Engineer: The target is a DUF2922 domain-containing protein from Vagococcus salmoninarum, possibly just one domain of it: MGTYSYKIIAMLTDGQEVSFNLESNEEIEEVTEFYRKQLAEGALSVVGSSECFVFPTDKIINLAIRNINSCRRRWGC

The starting binder is a nanobody: QVQLVESGGGLVQAGGSLRLSCAASGLDIIYFDLGWFRQAPGKEREFVAAISRGGSTDYADSVKGRFTISRDNSKNTQYLQMNSLKPEDTAVYYCAAERSLSEGGDLYRTYWGQGTQVTVSS

Predicted complex (target, then binder):
Amino acid sequence: MGTYSYKIIAMLTDGQEVSFNLESNEEIEEVTEFYRKQLAEGALSVVGSSECFVFPTDKIINLAIRNINSCRRRWGC
Amino acid sequence: QVQLVESGGGLVQAGGSLRLSCAASGLDIIYFDLGWFRQAPGKEREFVAAISRGGSTDYADSVKGRFTISRDNSKNTQYLQMNSLKPEDTAVYYCAAERSLSEGGDLYRTYWGQGTQVTVSS
Repeated sequence: MGTYSYKIIAMLTDGQEVSFNLESNEEIEEVTEFYRKQLAEGALSVVGSSECFVFPTDKIINLAIRNINSCRRRWGC
Repeated sequence: QVQLVESGGGLVQAGGSLRLSCAASGLDIIYFDLGWFRQAPGKEREFVAAISRGGSTDYADSVKGRFTISRDNSKNTQYLQMNSLKPEDTAVYYCAAERSLSEGGDLYRTYWGQGTQVTVSS
């Protein structure tokens, strides 16, 4: 079973972009469905080590999910 | 309101030089990692250069040795010095500023400029 690294990128209605990384053993289709369900429930939640971030769905223009397994650069993928 | 404004683009002959500037307002760049990206017609936006808050730099292989990124925190501005320009460097150049919103690096916010055109003629 493979381990995948993804970058999740949300474009917000105020023109800002936020992003976070996700490590998962799920392929991109399953990860996409997970976030589609979250958005359908009303918000995107990002659980960090000492804090959580919640973005209401109506504040999100789009969500992009990128596989970054082949990216060696911390920023710029 | 946060704004990043690129300037210094234009038309230049191959072998020439340009210096791009990216002036920030609405944020203090001292708290941000800074970078330049570029997008040529029909291609994806690609990484060009980055400079961290601590001054550490990174470059795409295609520009290493020719381009130099720098920051002037007192002027709230970053720069990209582009030397030995080639037609392949023709693109819209975007500046970016990015910071973590969390102590653990779990969420990042990125601001983008609107872009400046660089055209290198042969």

Where do they meet?

Analyst: Numbering runs sequentially along each chain, without an antibody scheme. The binder's CDR3 loop pairs its backbone with target strand residues E17 and S19 and covers a hydrophobic patch of V18, F20, V46, F53 and F55. Framework and CDR residues also surround the target loop from R73 to G76. All structures and changes in binding here are computed, not measured.

Engineer: The first round makes R109N and Y111N in the binder. What happens?

Analyst: R109 lies against target Q16 and hydrogen-bonds to it, while Y111 only grazes it. Predicted affinity is higher, so both mutations enter the parent sequence, the best design so far. N109 bonds to the target's E17 backbone, which may secure the strand pairing, and N111 has no lasting contact. Neither can be credited alone.

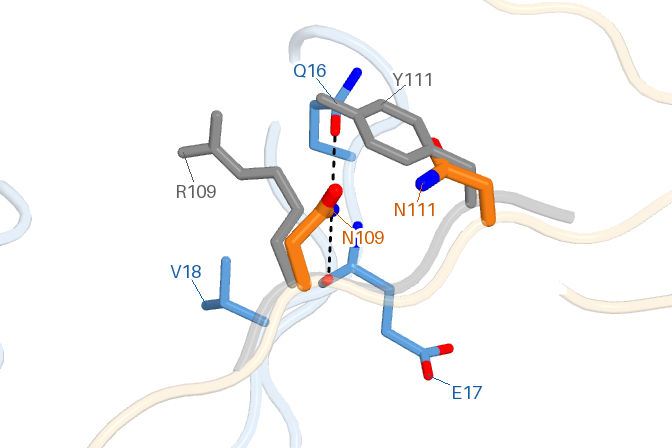
R109N and Y111N near target Q16, E17 and V18, with old side chains gray, new ones orange and target residues blue. Each close-up shows one of several predicted models, with close polar atoms joined by dashes; only those that persist from model to model count as bonds in the text.

Engineer: What about D106W?

Analyst: D106 touches target G48 and hydrogen-bonds to S49. The mutation is predicted to be beneficial and is kept. W106 spreads over target V46, G48, E51 and F53, suggesting that covering this largely nonpolar surface is worth more than the lost hydrogen bonds.

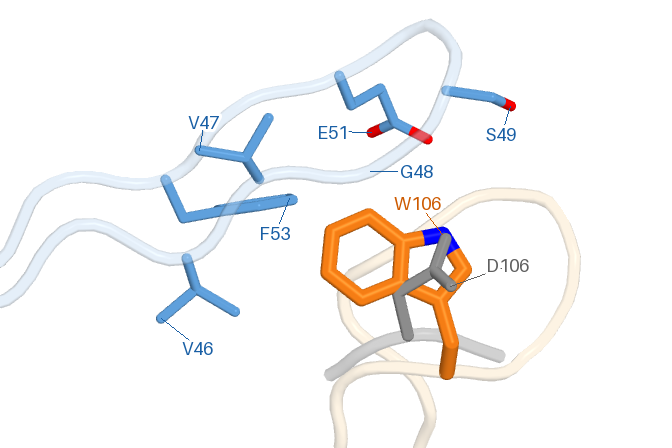
D106W beside target V46, G48, S49, E51 and F53.

Engineer: And T110W with N111Y?

Analyst: T110 pairs backbone to backbone with target E17, and N111 brushes Q16. This variant is predicted to bind far worse and is dropped. It has no reliable pose, so crowding of the paired strands by the larger rings is only a guess.

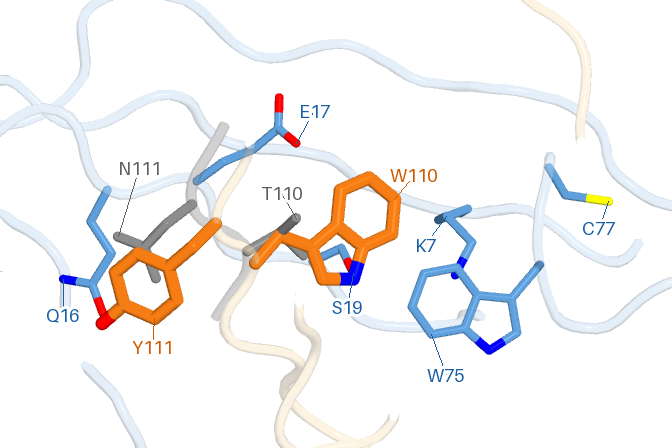
T110W and N111Y with target Q16, E17, S19 and W75.

Engineer: How do E98R, E103R, L107I and N109R fare together?

Analyst: E98 forms a salt bridge with target R74 and touches W75. E103 sits against the target's similarly charged E51, L107 contacts F20, F53 and F55, and N109 bonds to Q16 and E17. The set is expected to help, and all four carry forward. I107 adds target V18 and V46, R103 removes a like-charge pairing, and R109 rests on Q16. Those changes may outweigh the loss of the salt bridges from binder E98 and D33 to R74.

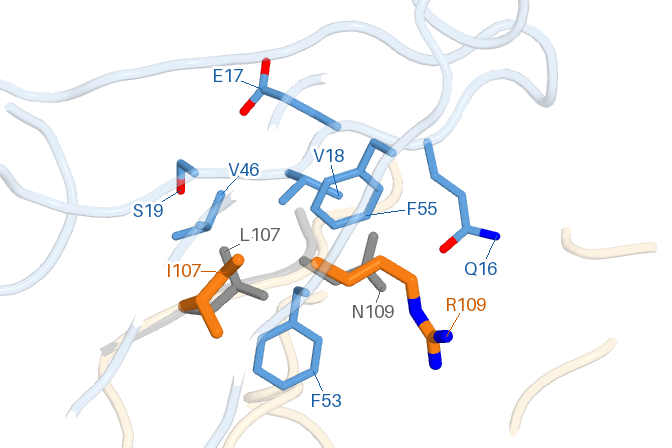
L107I and N109R with target Q16, V18, V46, F53 and F55.

Engineer: What comes of F32N, G104D and R109L?

Analyst: F32 has no stable target contact, G104 skims target E51, and R109 hydrogen-bonds to Q16. The design is predicted to bind better and becomes the parent sequence. N32 still makes no steady contact, D104 puts negative charge near E51, and L109 leans on Q16 without the bond. These contacts do not explain the gain.

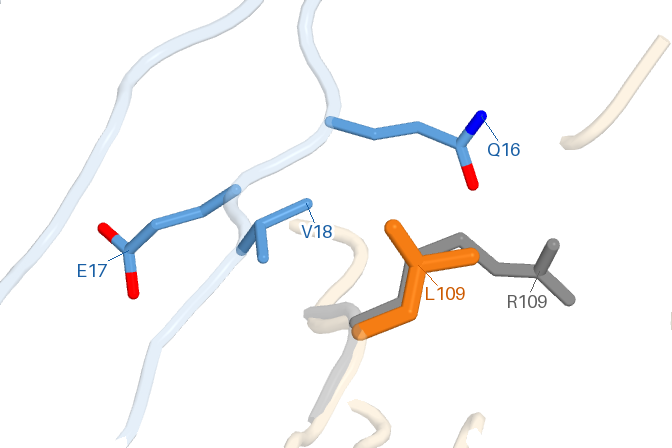
R109L beside target Q16, E17 and V18.

Engineer: Suppose the mutations are W106F and I107L.

Analyst: W106 covers target V46, V47, G48 and F53, while I107 reaches all five residues of the hydrophobic patch. The pair is predicted to be neutral, so the parent sequence stays. L107 loses V18 and V46, but F106 keeps the tryptophan's partners, and new hydrogen bonds from binder R103 and D104 to target S50 and S49 may compensate.

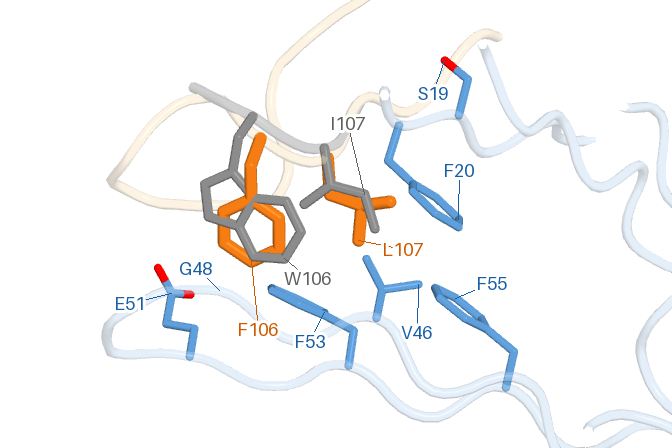
W106F and I107L with target F20, V46, G48, F53 and F55.

Engineer: What does N111Y do alone?

Analyst: In the current parent sequence, N111 touches target Q16 and hydrogen-bonds to it. Predicted affinity is lower with tyrosine, so asparagine remains. Y111 makes both kinds of contact too, leaving the cause unclear, though the result suggests that Y111N contributes to the first round's gain.

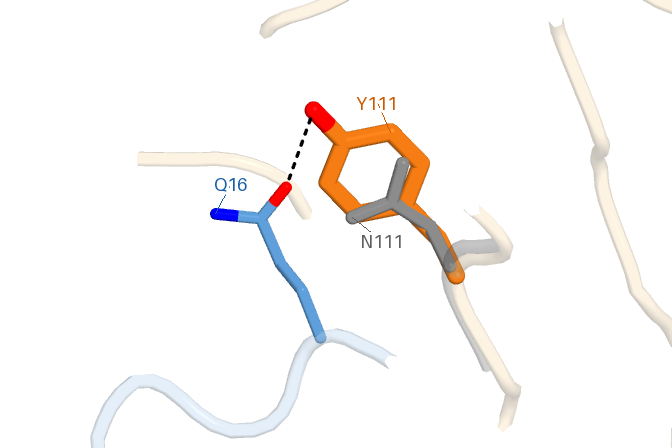
N111Y beside target Q16.

Engineer: How about R98E with L109P?

Analyst: R98 rests on target W75, near the positive R74, and L109 rests on Q16. The pair is predicted to be strongly deleterious and is discarded. No dependable pose emerges. Since the starting design accommodates E98, proline is the likelier cause, as its constrained backbone could distort the stretch that pairs with the target strand.

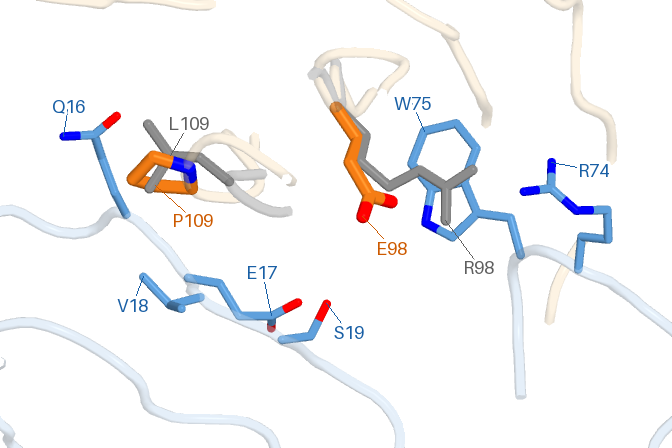
R98E and L109P laid onto the parent sequence's pose, near target Q16, E17, R74 and W75.

Engineer: The next round combines S56I, W106F, L109I and N111Y.

Analyst: S56 has no regular partner, W106 covers target V46 to G48 and F53, and L109 and N111 both meet Q16. The combination is expected to hurt and is left behind. F106 adds target E51 and I109 adds V18, but Y111 lacks the hydrogen bond to Q16. N111Y is a plausible cause, given its effect alone.

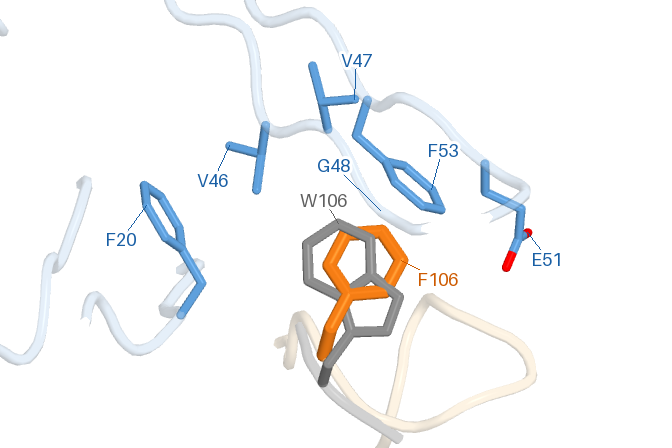
W106F among target V46, V47, G48, E51 and F53.

Engineer: And Y59V, in CDR2?

Analyst: Y59 makes only glancing contact with target R73. Predicted affinity is about the same, and tyrosine stays. Valine is equally peripheral, so this side chain probably contributes little.

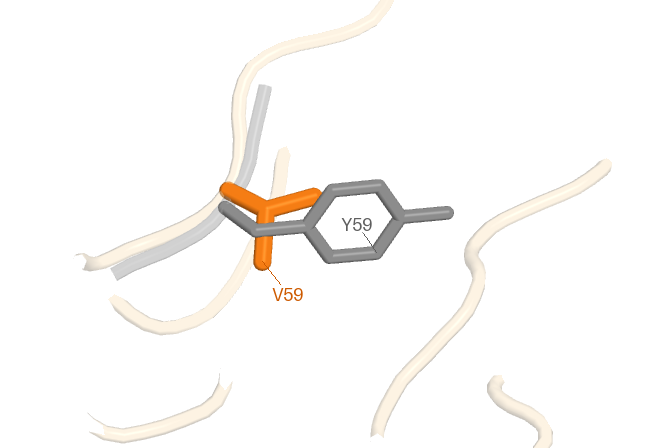
Y59V, with no target residue close enough to draw.

Engineer: What happens with I107F?

Analyst: I107 sits on target V18, F20, V46, F53 and F55. The mutation is predicted to be neutral and is not adopted. F107 retains all five partners and adds S19. The patch apparently has room for a ring but gains little from it.

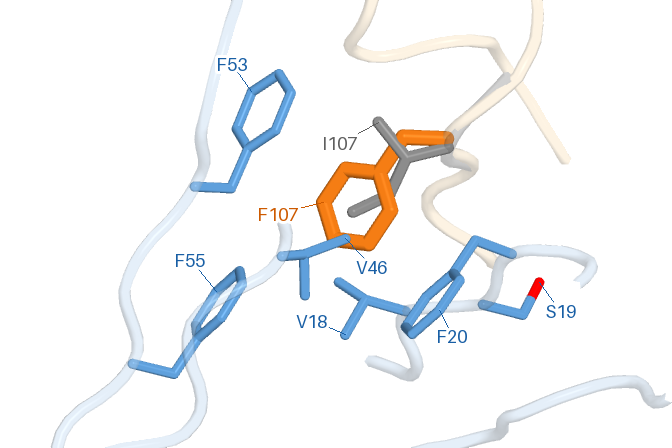
I107F against target V18, S19, F20, V46, F53 and F55.

Engineer: What about D33H and L109W?

Analyst: D33 lies against target W75, and L109 against Q16. Predicted affinity is much lower, so neither is kept. The pose is too uncertain to read contacts from. Histidine might disturb the fit around W75, or tryptophan might be too bulky beside the strand.

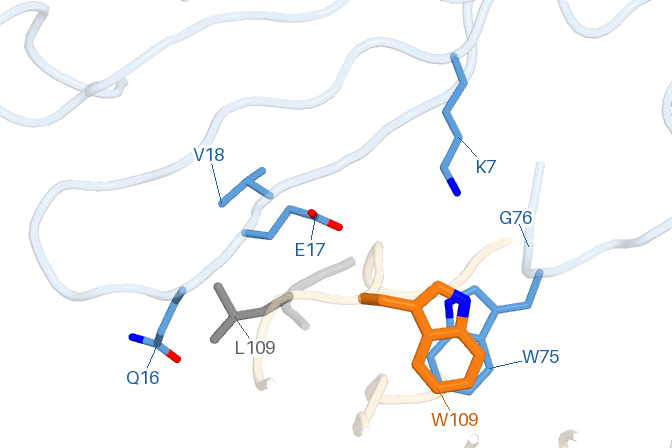
L109W laid onto the parent sequence's pose, near target Q16, E17, V18 and W75.

Engineer: How do Y59L, S102E and L109S turn out?

Analyst: Y59 grazes target R73, S102 touches F53, and L109 touches Q16. The variant is predicted to bind worse, and the parent sequence holds. S109 hydrogen-bonds to Q16 and E102 to S49, but E102 also approaches the target's negative E51, while binder R103 loses its hold there. Repulsion may cost more than the new bonds return.

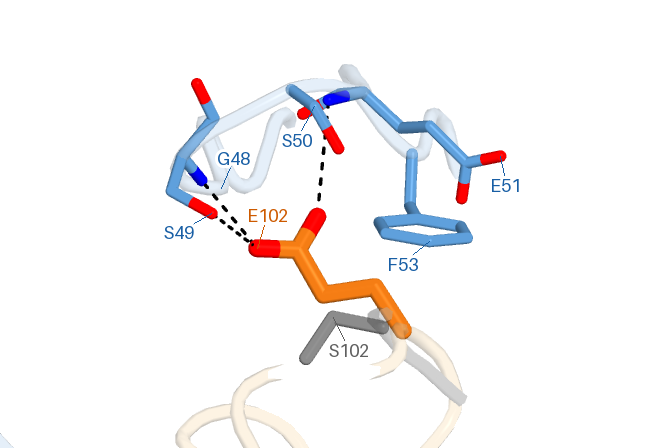
S102E near target G48, S49, S50, E51 and F53.

Engineer: Then come R103E, D104L, I107L and L109R.

Analyst: R103 has a salt bridge and a backbone hydrogen bond to target E51, with D104 nearby. I107 spans the hydrophobic patch, and L109 meets Q16. Together these are predicted to be deleterious, and none is retained. R109 bonds to Q16 and L104 makes little contact, while E103 lacks the salt bridge and L107 misses V18 and V46. Because I107L also appears in a neutral pair, the charge reversal is a reasonable suspect.

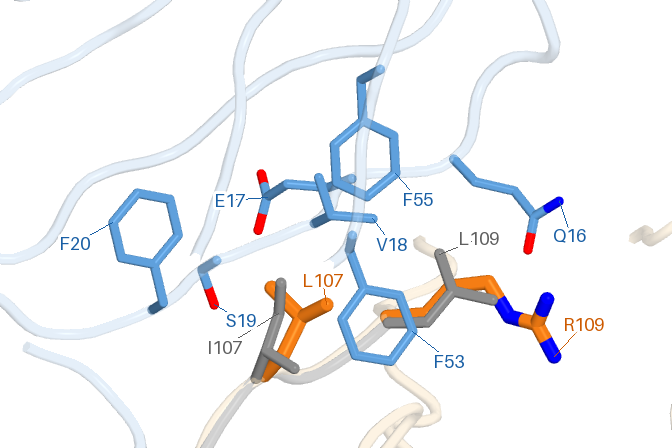
I107L and L109R with target Q16, V18, F20, F53 and F55.

Engineer: What follows from I107V and N111Q?

Analyst: I107 contacts the whole hydrophobic patch, and N111 bonds to target Q16. Predicted affinity is lower, leaving the parent sequence unchanged. V107 reaches only F53, and Q111 hardly meets Q16. Each differs by just one methylene group, yet valine seems too short and glutamine too long.

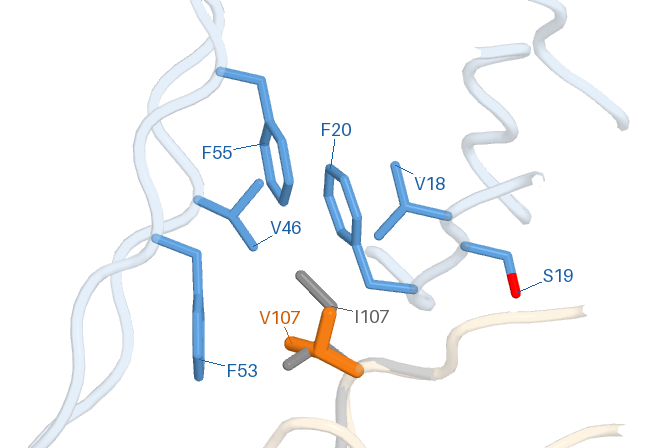
I107V with target V18, F20, V46, F53 and F55.

Engineer: And Y59R, R98Q and Y108P?

Analyst: Y59 skims target R73, R98 lies on W75, and Y108 pairs its backbone with S19. These mutations are expected to hurt greatly and are set aside. There is no trustworthy pose, but proline has no backbone amide hydrogen to donate and could well break the strand pairing.

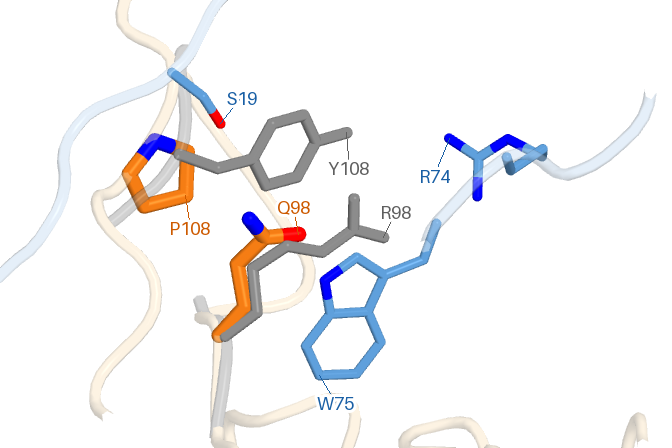
R98Q and Y108P laid onto the parent sequence's pose, near target S19, R74 and W75.

Engineer: What if Y59R comes with A97Y and Y108N?

Analyst: Y59 and A97 only brush target R73 and W75, respectively, and Y108 has that backbone bond to S19. The variant is predicted to bind about as well and does not replace the parent sequence. R59 and Y97 remain marginal, and N108 keeps the bond, suggesting that the backbone at 108 matters more than the ring.

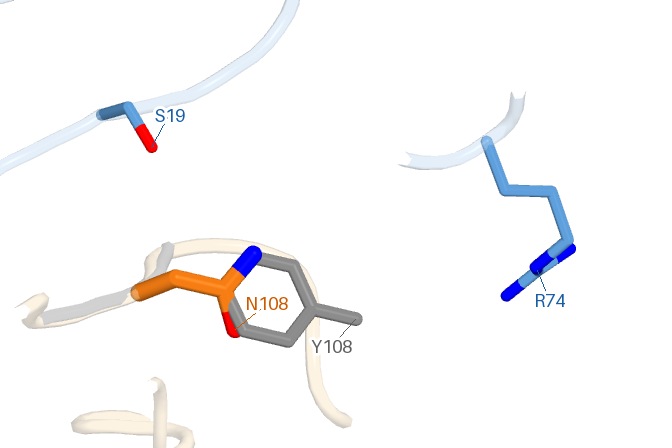
Y108N near target S19 and R74.

Engineer: What do R98Y, L101F and Y108T do?

Analyst: R98 contacts target W75, L101 contacts V18 and F53, and Y108 pairs with S19. Predicted affinity is lower, so they are not kept. T108 preserves the pairing and Y98 still meets W75, but F101 trades V18 for F55. Binder F37 and A96 lose W75, and I107 loses V18, so the new rings may displace their neighbours.

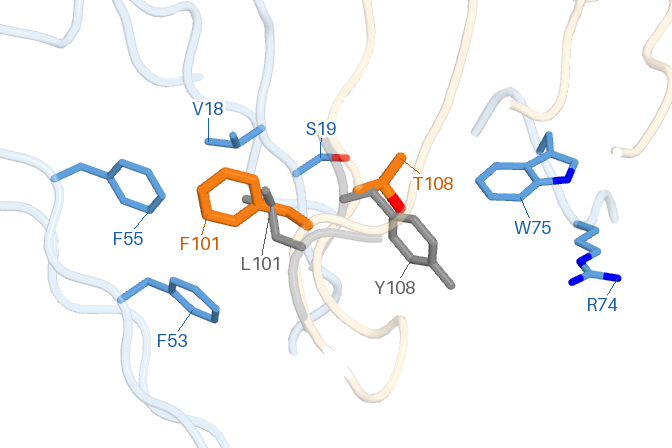
L101F and Y108T with target V18, S19, F53 and F55.

Engineer: Which design is best overall?

Analyst: The parent sequence from the fifth round, which is predicted to bind far better than the start, with a confidently modelled interface. It carries F32N, E98R, E103R, G104D, D106W, L107I, R109L and Y111N: QVQLVESGGGLVQAGGSLRLSCAASGLDIIYNDLGWFRQAPGKEREFVAAISRGGSTDYADSVKGRFTISRDNSKNTQYLQMNSLKPEDTAVYYCAARRSLSRDGWIYLTNWGQGTQVTVSS

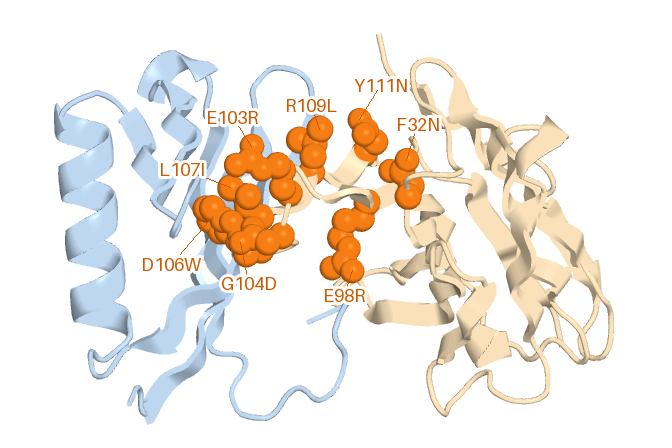
The final complex, with the target pale blue, the binder pale orange and side chains that differ from the start as orange spheres.

Engineer: So what does this target want from a binder?

Analyst: The predictions favor broad hydrophobic coverage around target V46 and F53. That means tryptophan at binder position 106, though phenylalanine may serve, and isoleucine or phenylalanine at 107, supported by L101. They also favor backbone pairing from binder 108 and 110 to target S19 and E17, and asparagine at 111 facing Q16. Arginine at 103, facing target E51, looks useful, although it never changes alone. Binder F37, F47, A50, D58 and R98 hold the target loop around R73 and W75, while position 59 appears tolerant.

The predictions disfavor tyrosine at 111. With less certainty, because the mutations come in groups, they also argue against proline at 108 or 109, tryptophan at 109 or 110, valine at 107, and glutamate at 102 or 103.